The target is molybdopterin-guanine dinucleotide biosynthesis protein B from Methanoregulaceae, possibly a single domain of it. Its binding site combines an exposed β-strand edge with the partly nonpolar face of a neighbouring helix. All structures here are computer models, and the binding outcomes are predicted from them rather than measured.

Target sequence: MRVIHIAGVSGSGKTTFIRALLPLLNRKGTTAVVKHLAHHHYILESDKDTTHFFHGGALASAGSDPEKTVLVLRDTALSHIMSILSSIGTKYMLIEGWKTLPFPKITIGALPGAEGVVLSDPTAELVLESLEKFPHYHSLQGLSLEVQDSDQQGVLLAGKFPVHAKGDDTDSRREFYLRFSPILDEITREAGSSPGDVRVGLHLHQGLLFGGEDAILMAVGSQSPHTAIRVFSSIQERLFPVAGGGKIS

Starting binder, a 67-residue minibinder: MKKNRIFNSEDSYIDMYYGDSIVFEDDPGDPDALASFIYTDEDGNEYRYRVYATDDGYFDITEEKIK

Computed backbone of the complex, before any changes:
Amino acid sequence: MRVIHIAGVSGSGKTTFIRALLPLLNRKGTTAVVKHLAHHHYILESDKDTTHFFHGGALASAGSDPEKTVLVLRDTALSHIMSILSSIGTKYMLIEGWKTLPFPKITIGALPGAEGVVLSDPTAELVLESLEKFPHYHSLQGLSLEVQDSDQQGVLLAGKFPVHAKGDDTDSRREFYLRFSPILDEITREAGSSPGDVRVGLHLHQGLLFGGEDAILMAVGSQSPHTAIRVFSSIQERLFPVAGGGKIS
Amino acid sequence: MKKNRIFNSEDSYIDMYYGDSIVFEDDPGDPDALASFIYTDEDGNEYRYRVYATDDGYFDITEEKIK
């Protein structure tokens, strides 16, 4: 899931910009929008059973109809929102507001002191030409969906394996991310060319952006347990030649 | 009998997804095995898989053709 952060002061035109961008992104893949309401609360309809359930103390209340689900959560953690949206197959996530987030961002209007600005007052078309400037959020569930064949039954092996750059400083970890991603892409291509029905996903979880430790997310799907196990084991041996998940340099 | 080794660290987990061609056995028949299942391929061949945990943080998965 590619995360596109849009920041600006109130009244700067963020919402108008997102309305222009959203149809273009939807042509490339499924898109979600998350808006931060720093100074307001959502007002739930008082006559709904789902509102009564939520006010009654439920962690979550959901109404599902033939077209859509309305979900209300007692959880405001962005990491949980990203996990939920990734798990349902979202390709692009737009974040409106939340000026202090660490993501590379688009600014609409002047925003003094903003960090990580990659585009200032762009057109929607320029954003589409610049998608590589925005980071990927990866989850095990999302990766597992990518390697499964929807038309056939299969075996999935998936795991999250901590990795460490040579240094813990921001520059060392950013250099590691840039160097290591092409290595994972090459391993993915080679393993995906194995004999038999196999799909492979390898991605780096970047803890600097998304929190937690840096880790490799691995998923292998096949109709054959033998093929899935052999391919998964082969990738692990290449990435972790020493047992116990040592540092990768 | 074939044996494959999958690394599983204390800081991570491995999840396995199984389809209808995979049937878990209630009794693995080996007291050291964590789990056992039978896979039936398209040609009707049957294979027994057993999962073992090692003291050094691996899962060993054995494969035996039984039919």

The binder's second strand initially lies along the target strand around Ala158, while side chains from its sheet cover target Pro225, Ile229 and Phe232 on the helix. Residues numbered above 67 always belong to the target. Each mutant is made from, and compared with, the parent, meaning the best design so far.

## Tyr17 to Phe

Binder Tyr17, in the second strand, packs against target Gly154 and Leu156. Is it true that the Phe mutant and the parent are predicted to bind about equally?

It is, and the parent stays. Phe17 keeps those contacts, reaches Gln148, Gln152 and Gln153, and pairs its backbone with Gly154, while binder Ser12 and Asp20 each lose a hydrogen bond. The tyrosine hydroxyl appears dispensable.

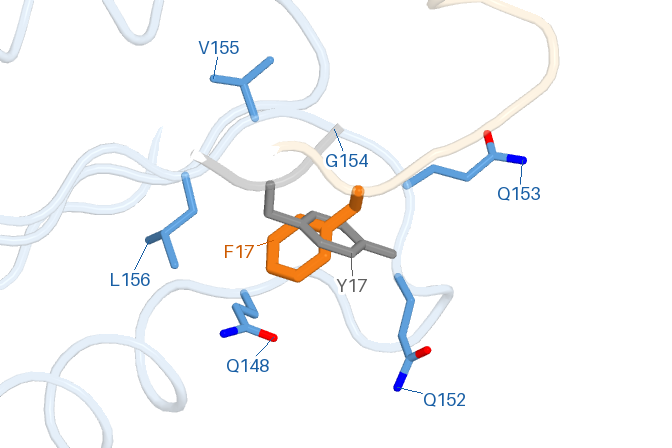
Tyr17 to Phe near target Gln153, Gly154 and Leu156, with the old binder laid onto the new pose, the old side chain gray, the new one orange and the target's residues blue. Throughout, dashed lines are the polar contacts of just the one model drawn; the text goes by what most predictions agree on, which may be fewer bonds.

## Ile14 to Pro and Tyr58 to Asp

Binder Ile14, in the second strand, rests on target Phe232, and Tyr58, in the sixth, rests on Ala243. Do these mutations push predicted affinity up or down?

Down, and the mutant cannot be docked with confidence. Proline lacks a backbone NH and tends to disrupt strands, while aspartate replaces a ring with a charge. Either could be responsible.

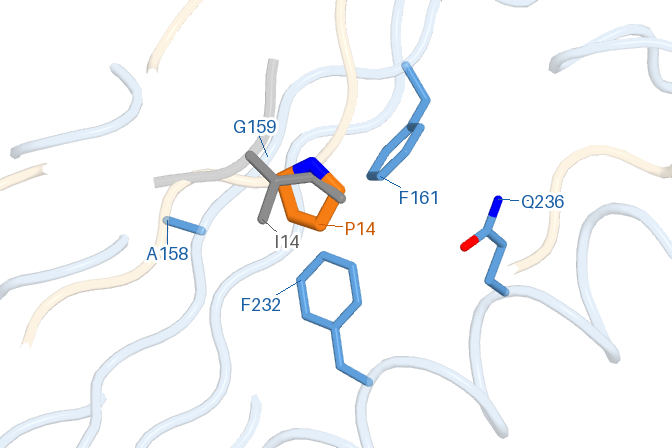
Ile14 to Pro, with target Ala158, Gly159, Phe161, Phe232 and Gln236.

## Ile6 to His

In the binder's first strand, Ile6 touches target Ile229 and Phe232. Should the His mutant be expected to gain binding?

No, it loses predicted binding, and no reliable pose emerges. A polar imidazole is probably a poor replacement for a hydrocarbon side chain on this greasy patch.

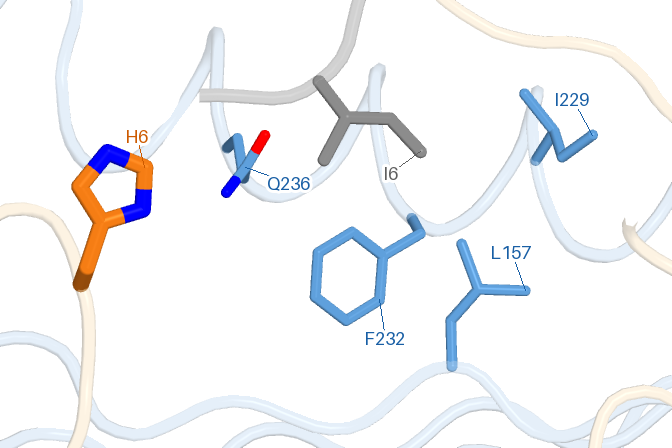
Ile6 to His, laid onto the parent's pose, near target Leu157, Ile229 and Phe232.

## Asp11 to Glu and Phe37 to Leu

Binder Asp11 sits in a loop against target Pro162, and Phe37, in the fourth strand, lies on Pro225. With both mutations, is modelled binding tightened or loosened?

Seemingly neither, so the parent stays. Glu11 packs on Lys160 instead, Leu37 only grazes Pro225, and binder Phe7 adds contacts with Gln236 and Gly246. Both mutations preserve the general chemistry and may be harmless, or their effects may cancel.

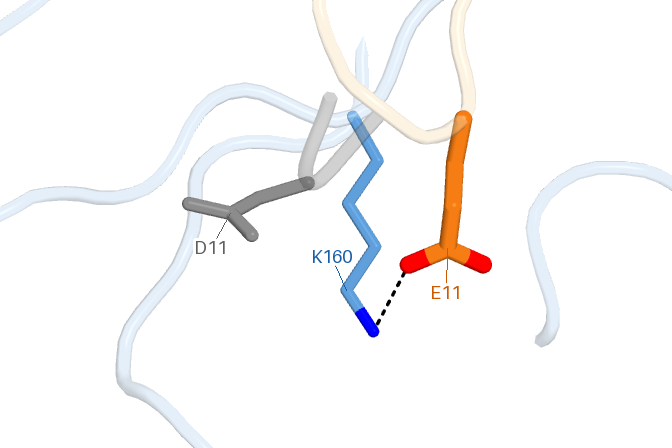
Asp11 to Glu beside target Lys160, with the old binder laid onto the new pose.

## Ser21 to Asn

Ser21, in the loop after the binder's second strand, just brushes target Gln153. Is Asn predicted to be favourable or unfavourable for binding?

Favourable, and this mutant becomes the parent. Asn21 packs against Gln153 and hydrogen-bonds to it and to the Gly154 backbone. Its amide reaches farther than serine's hydroxyl and can both donate and accept, which likely suits this polar loop. Elsewhere, binder Tyr49 gains a hydrogen bond to the His226 backbone, while Ser12 and Asp20 each give one up.

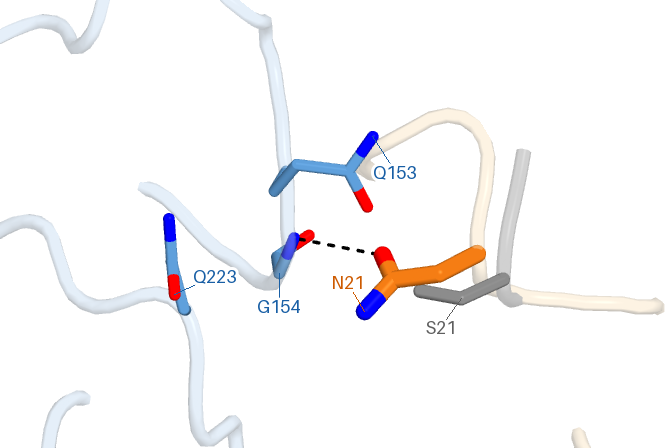
Ser21 to Asn, with target Gln153, Gly154 and Gln223.

## Asn21 to Lys

Binder Asn21 now holds target Gln153 and Gly154. Is it true that a Lys mutant would match the parent in predicted binding?

No, it is predicted to bind worse. Lys21 hardly reaches Gln153 or Gln223, the asparagine's hydrogen bonds are gone, and so is the bond from binder Tyr49 to His226. With serine too short and lysine long and flexible, the compact amide seems the best fit of the three.

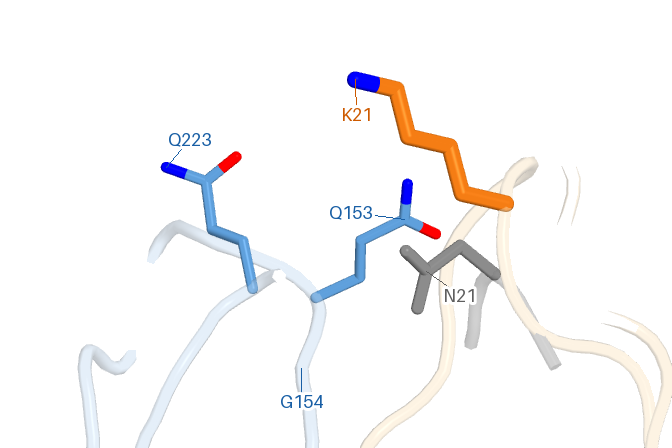
Asn21 to Lys, with target Gln153, Gly154 and Gln223.

## Gly19 to Gln

In the same binder loop, Gly19 makes a backbone hydrogen bond with target Gly154. Which way would you expect Gln to move the computed affinity?

It goes down. Gln19 loses that bond and only skims Gln153, Gly154 and Gln223. Glycine may allow a backbone turn that is awkward for a residue with a side chain.

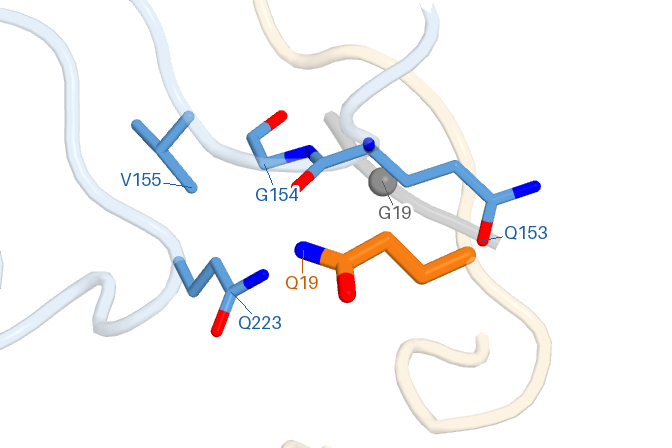
Gly19 to Gln near target Gln153, Gly154 and Gln223, with the old binder laid onto the new pose.

## Asn4 to Arg and Asp11 to Asn

Binder Asn4, in the first strand, packs on target Ile229, and the loop residue Asp11 on Pro162. Does this double mutant gain predicted binding?

Yes, by a large margin, and it becomes the parent. Arg4 has no lasting contact with the target, while Asn11 stays on Pro162. The pose shifts: binder Ile6 leaves Phe232 and Phe7 leaves Gln236, while in the sixth strand Tyr58 meets Phe240 and Phe59 meets Gln236.

The gain may come from this reseating, or from removing a negative charge near target Glu213. Neither mutation is tested alone, so neither can take the credit.

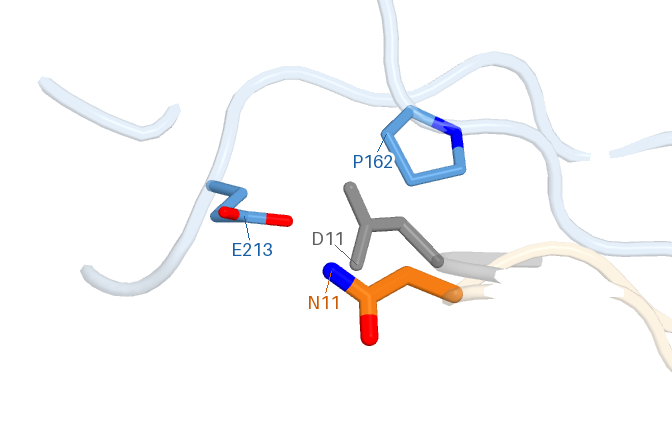
Asp11 to Asn, with target Pro162 and Glu213.

## Phe7 to Ile

In the shifted pose, Phe7 of the binder's first strand has no stable hold on the target. Does Ile tighten or loosen modelled binding?

It tightens it, by the look of it, and the mutant is the new parent. Ile7 makes no steady contact either. Elsewhere, binder Asn11 trades Pro162 for a hydrogen bond to Lys160, Asp56 meets Gly245 and Tyr58 meets Phe161, while Ile14 and Phe59 lose some packing. The effect is presumably indirect, and the contacts do not reveal its cause.

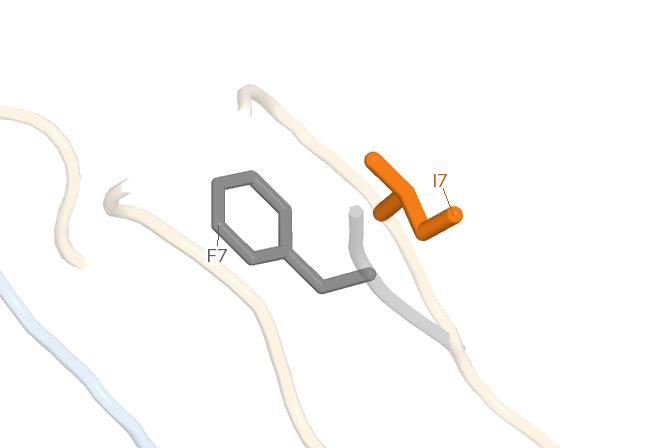
Phe7 to Ile, with the old binder laid onto the new pose and no target residue close enough to draw.

## Tyr17 to Val

Binder Tyr17 now packs on target Leu156 and pairs with its backbone. Is Val favourable or unfavourable for predicted binding?

Strongly unfavourable. The binder takes a different pose, with Val17 making no consistent target contact. Valine generally suits strands, and Phe was tolerated here earlier, so the likely problem is losing the ring that covers Leu156.

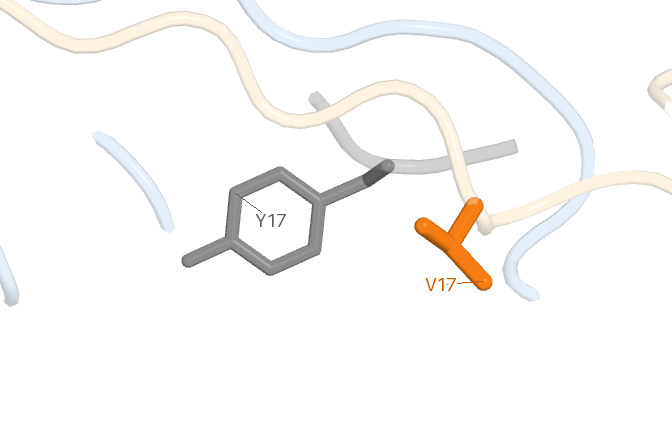
Tyr17 to Val, with the old binder laid onto the new pose and no target residue close enough to draw.

## Tyr58 to His

Binder Tyr58 lies against target Phe161 and Gln236. True or false: the His mutant and the parent have about the same predicted affinity?

True, and the parent is kept. His58 retains both partners, adds Phe240 and hydrogen-bonds to the Pro162 backbone, while binder Asp56 loses Gly245. The smaller ring seems an adequate substitute, though its new contacts bring no clear benefit.

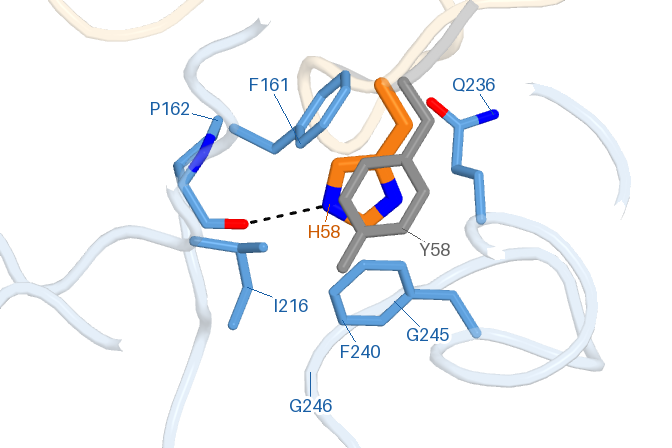
Tyr58 to His, with target residues including Phe161, Pro162, Gln236 and Phe240.

## Tyr39 to Arg

Tyr39, in the binder's fourth strand, packs on target Pro225. In your view, does Arg raise or lower the predicted affinity?

It lowers it sharply. Arg39 still touches Pro225, but binder Ile14 loses Leu157 and Tyr49 loses its hydrogen bond to His226. Aromatic rings stack well on proline, and a flexible, charged chain may fail to steady the surrounding interface even while keeping the contact.

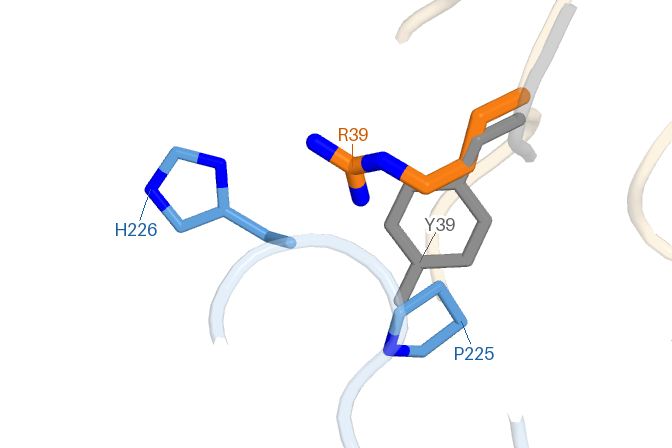
Tyr39 to Arg, with target Pro225 and His226.

## Tyr58 to Val

The parent still has Tyr58 against target Phe161 and Gln236. Should Val count as a predicted gain in binding?

No, it looks neutral, and the parent stays. Val58 gives up Phe161 but packs on Gln236 and Phe240. Since Tyr, His and Val perform alike, this position apparently needs no ring in the present pose.

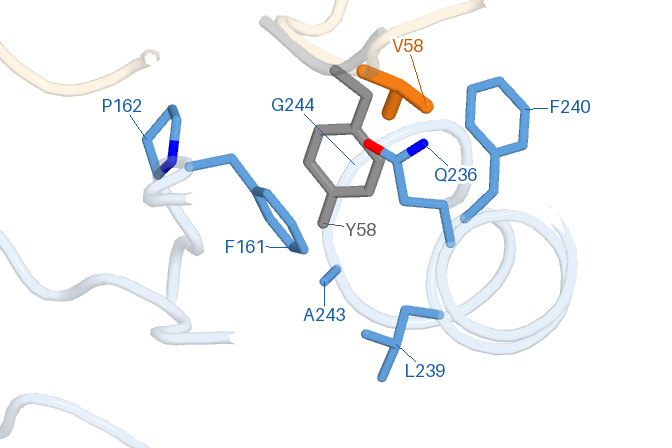
Tyr58 to Val, with target residues including Phe161, Gln236 and Phe240.

## Ile22 to Lys and Phe59 to Tyr

Binder Ile22, in the third strand, rests on target Pro225. Phe59, in the sixth, packs on Phe161 and hydrogen-bonds through its backbone to Gln236. With both mutations, is computed binding tighter or looser?

Much looser. The pose shifts and neither new residue stays in touch with the target. Binder Arg4 and Ile7 find the helix, but Asn11 loses Lys160, Phe37 loses Ile229 and Tyr49 loses its bond to His226. Both mutations add polarity at nonpolar contacts, so either or both could be at fault.

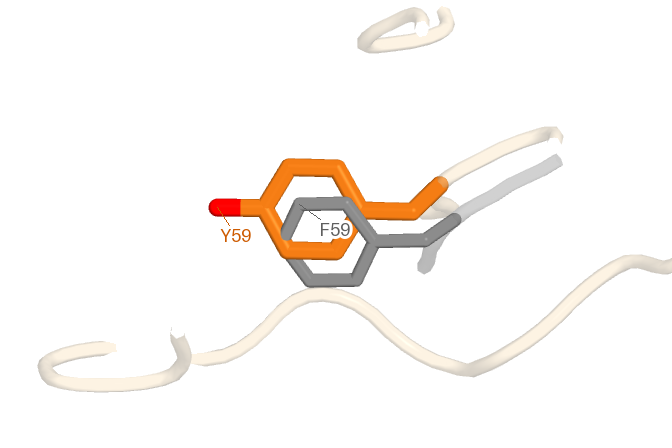
Phe59 to Tyr, with the old binder laid onto the new pose and no target residue close enough to draw.

## Glu63 to Gln

Glu63, in the binder's sixth strand, hydrogen-bonds to target His226. Is Gln expected to help or hurt binding?

Neither; the prediction is about level, and the parent stays. Gln63 keeps the hydrogen bond, and binder Tyr49 adds packing on His226. The negative charge seems unnecessary.

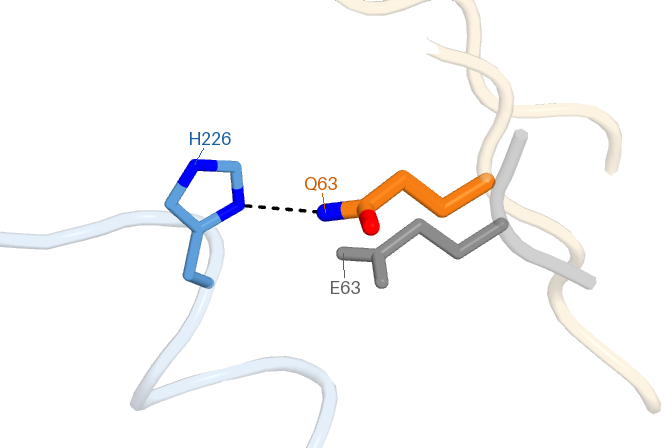
Glu63 to Gln, with target His226.

## What this target wants

The best design carries Asn4 to Arg, Phe7 to Ile, Asp11 to Asn and Ser21 to Asn. It is predicted to bind far better than the start, with a confidently modelled interface.

Final sequence: MKKRRIINSENSYIDMYYGDNIVFEDDPGDPDALASFIYTDEDGNEYRYRVYATDDGYFDITEEKIK

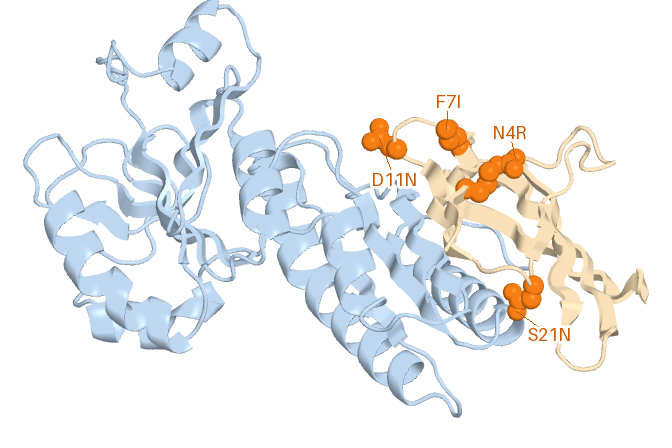
The final complex, with the target pale blue, the binder pale orange and the side chains that differ from the start as orange spheres.

The predictions favor an intact binder strand, with Tyr13, Asp15 and Tyr17 pairing their backbones with target Lys160, Ala158 and Leu156. Position 17 appears to need an aromatic ring. Beside that strand they favor hydrophobic cover: binder Ile22 and Tyr39 on Pro225, Phe37, Tyr49 and Ile61 on Ile229, Ile14 and Ile61 on Phe232, and Phe59 on Phe161.

Polar contacts line the rim. Binder Asn11 bonds to Lys160, Tyr49 and either Glu or Gln at 63 bond to His226, and the untested Asp60 forms a salt bridge with Lys247. Position 58 accepts Tyr, His or Val. Arg4, Ile7 and Asn21 come from favourable mutants, yet none is a steady contact in the final model.

The predictions argue most strongly against Val17, Arg39 and the combination of Lys22 with Tyr59. They also disfavor Pro14 with Asp58 and, in the earlier pose, His6, Gln19 and Lys21.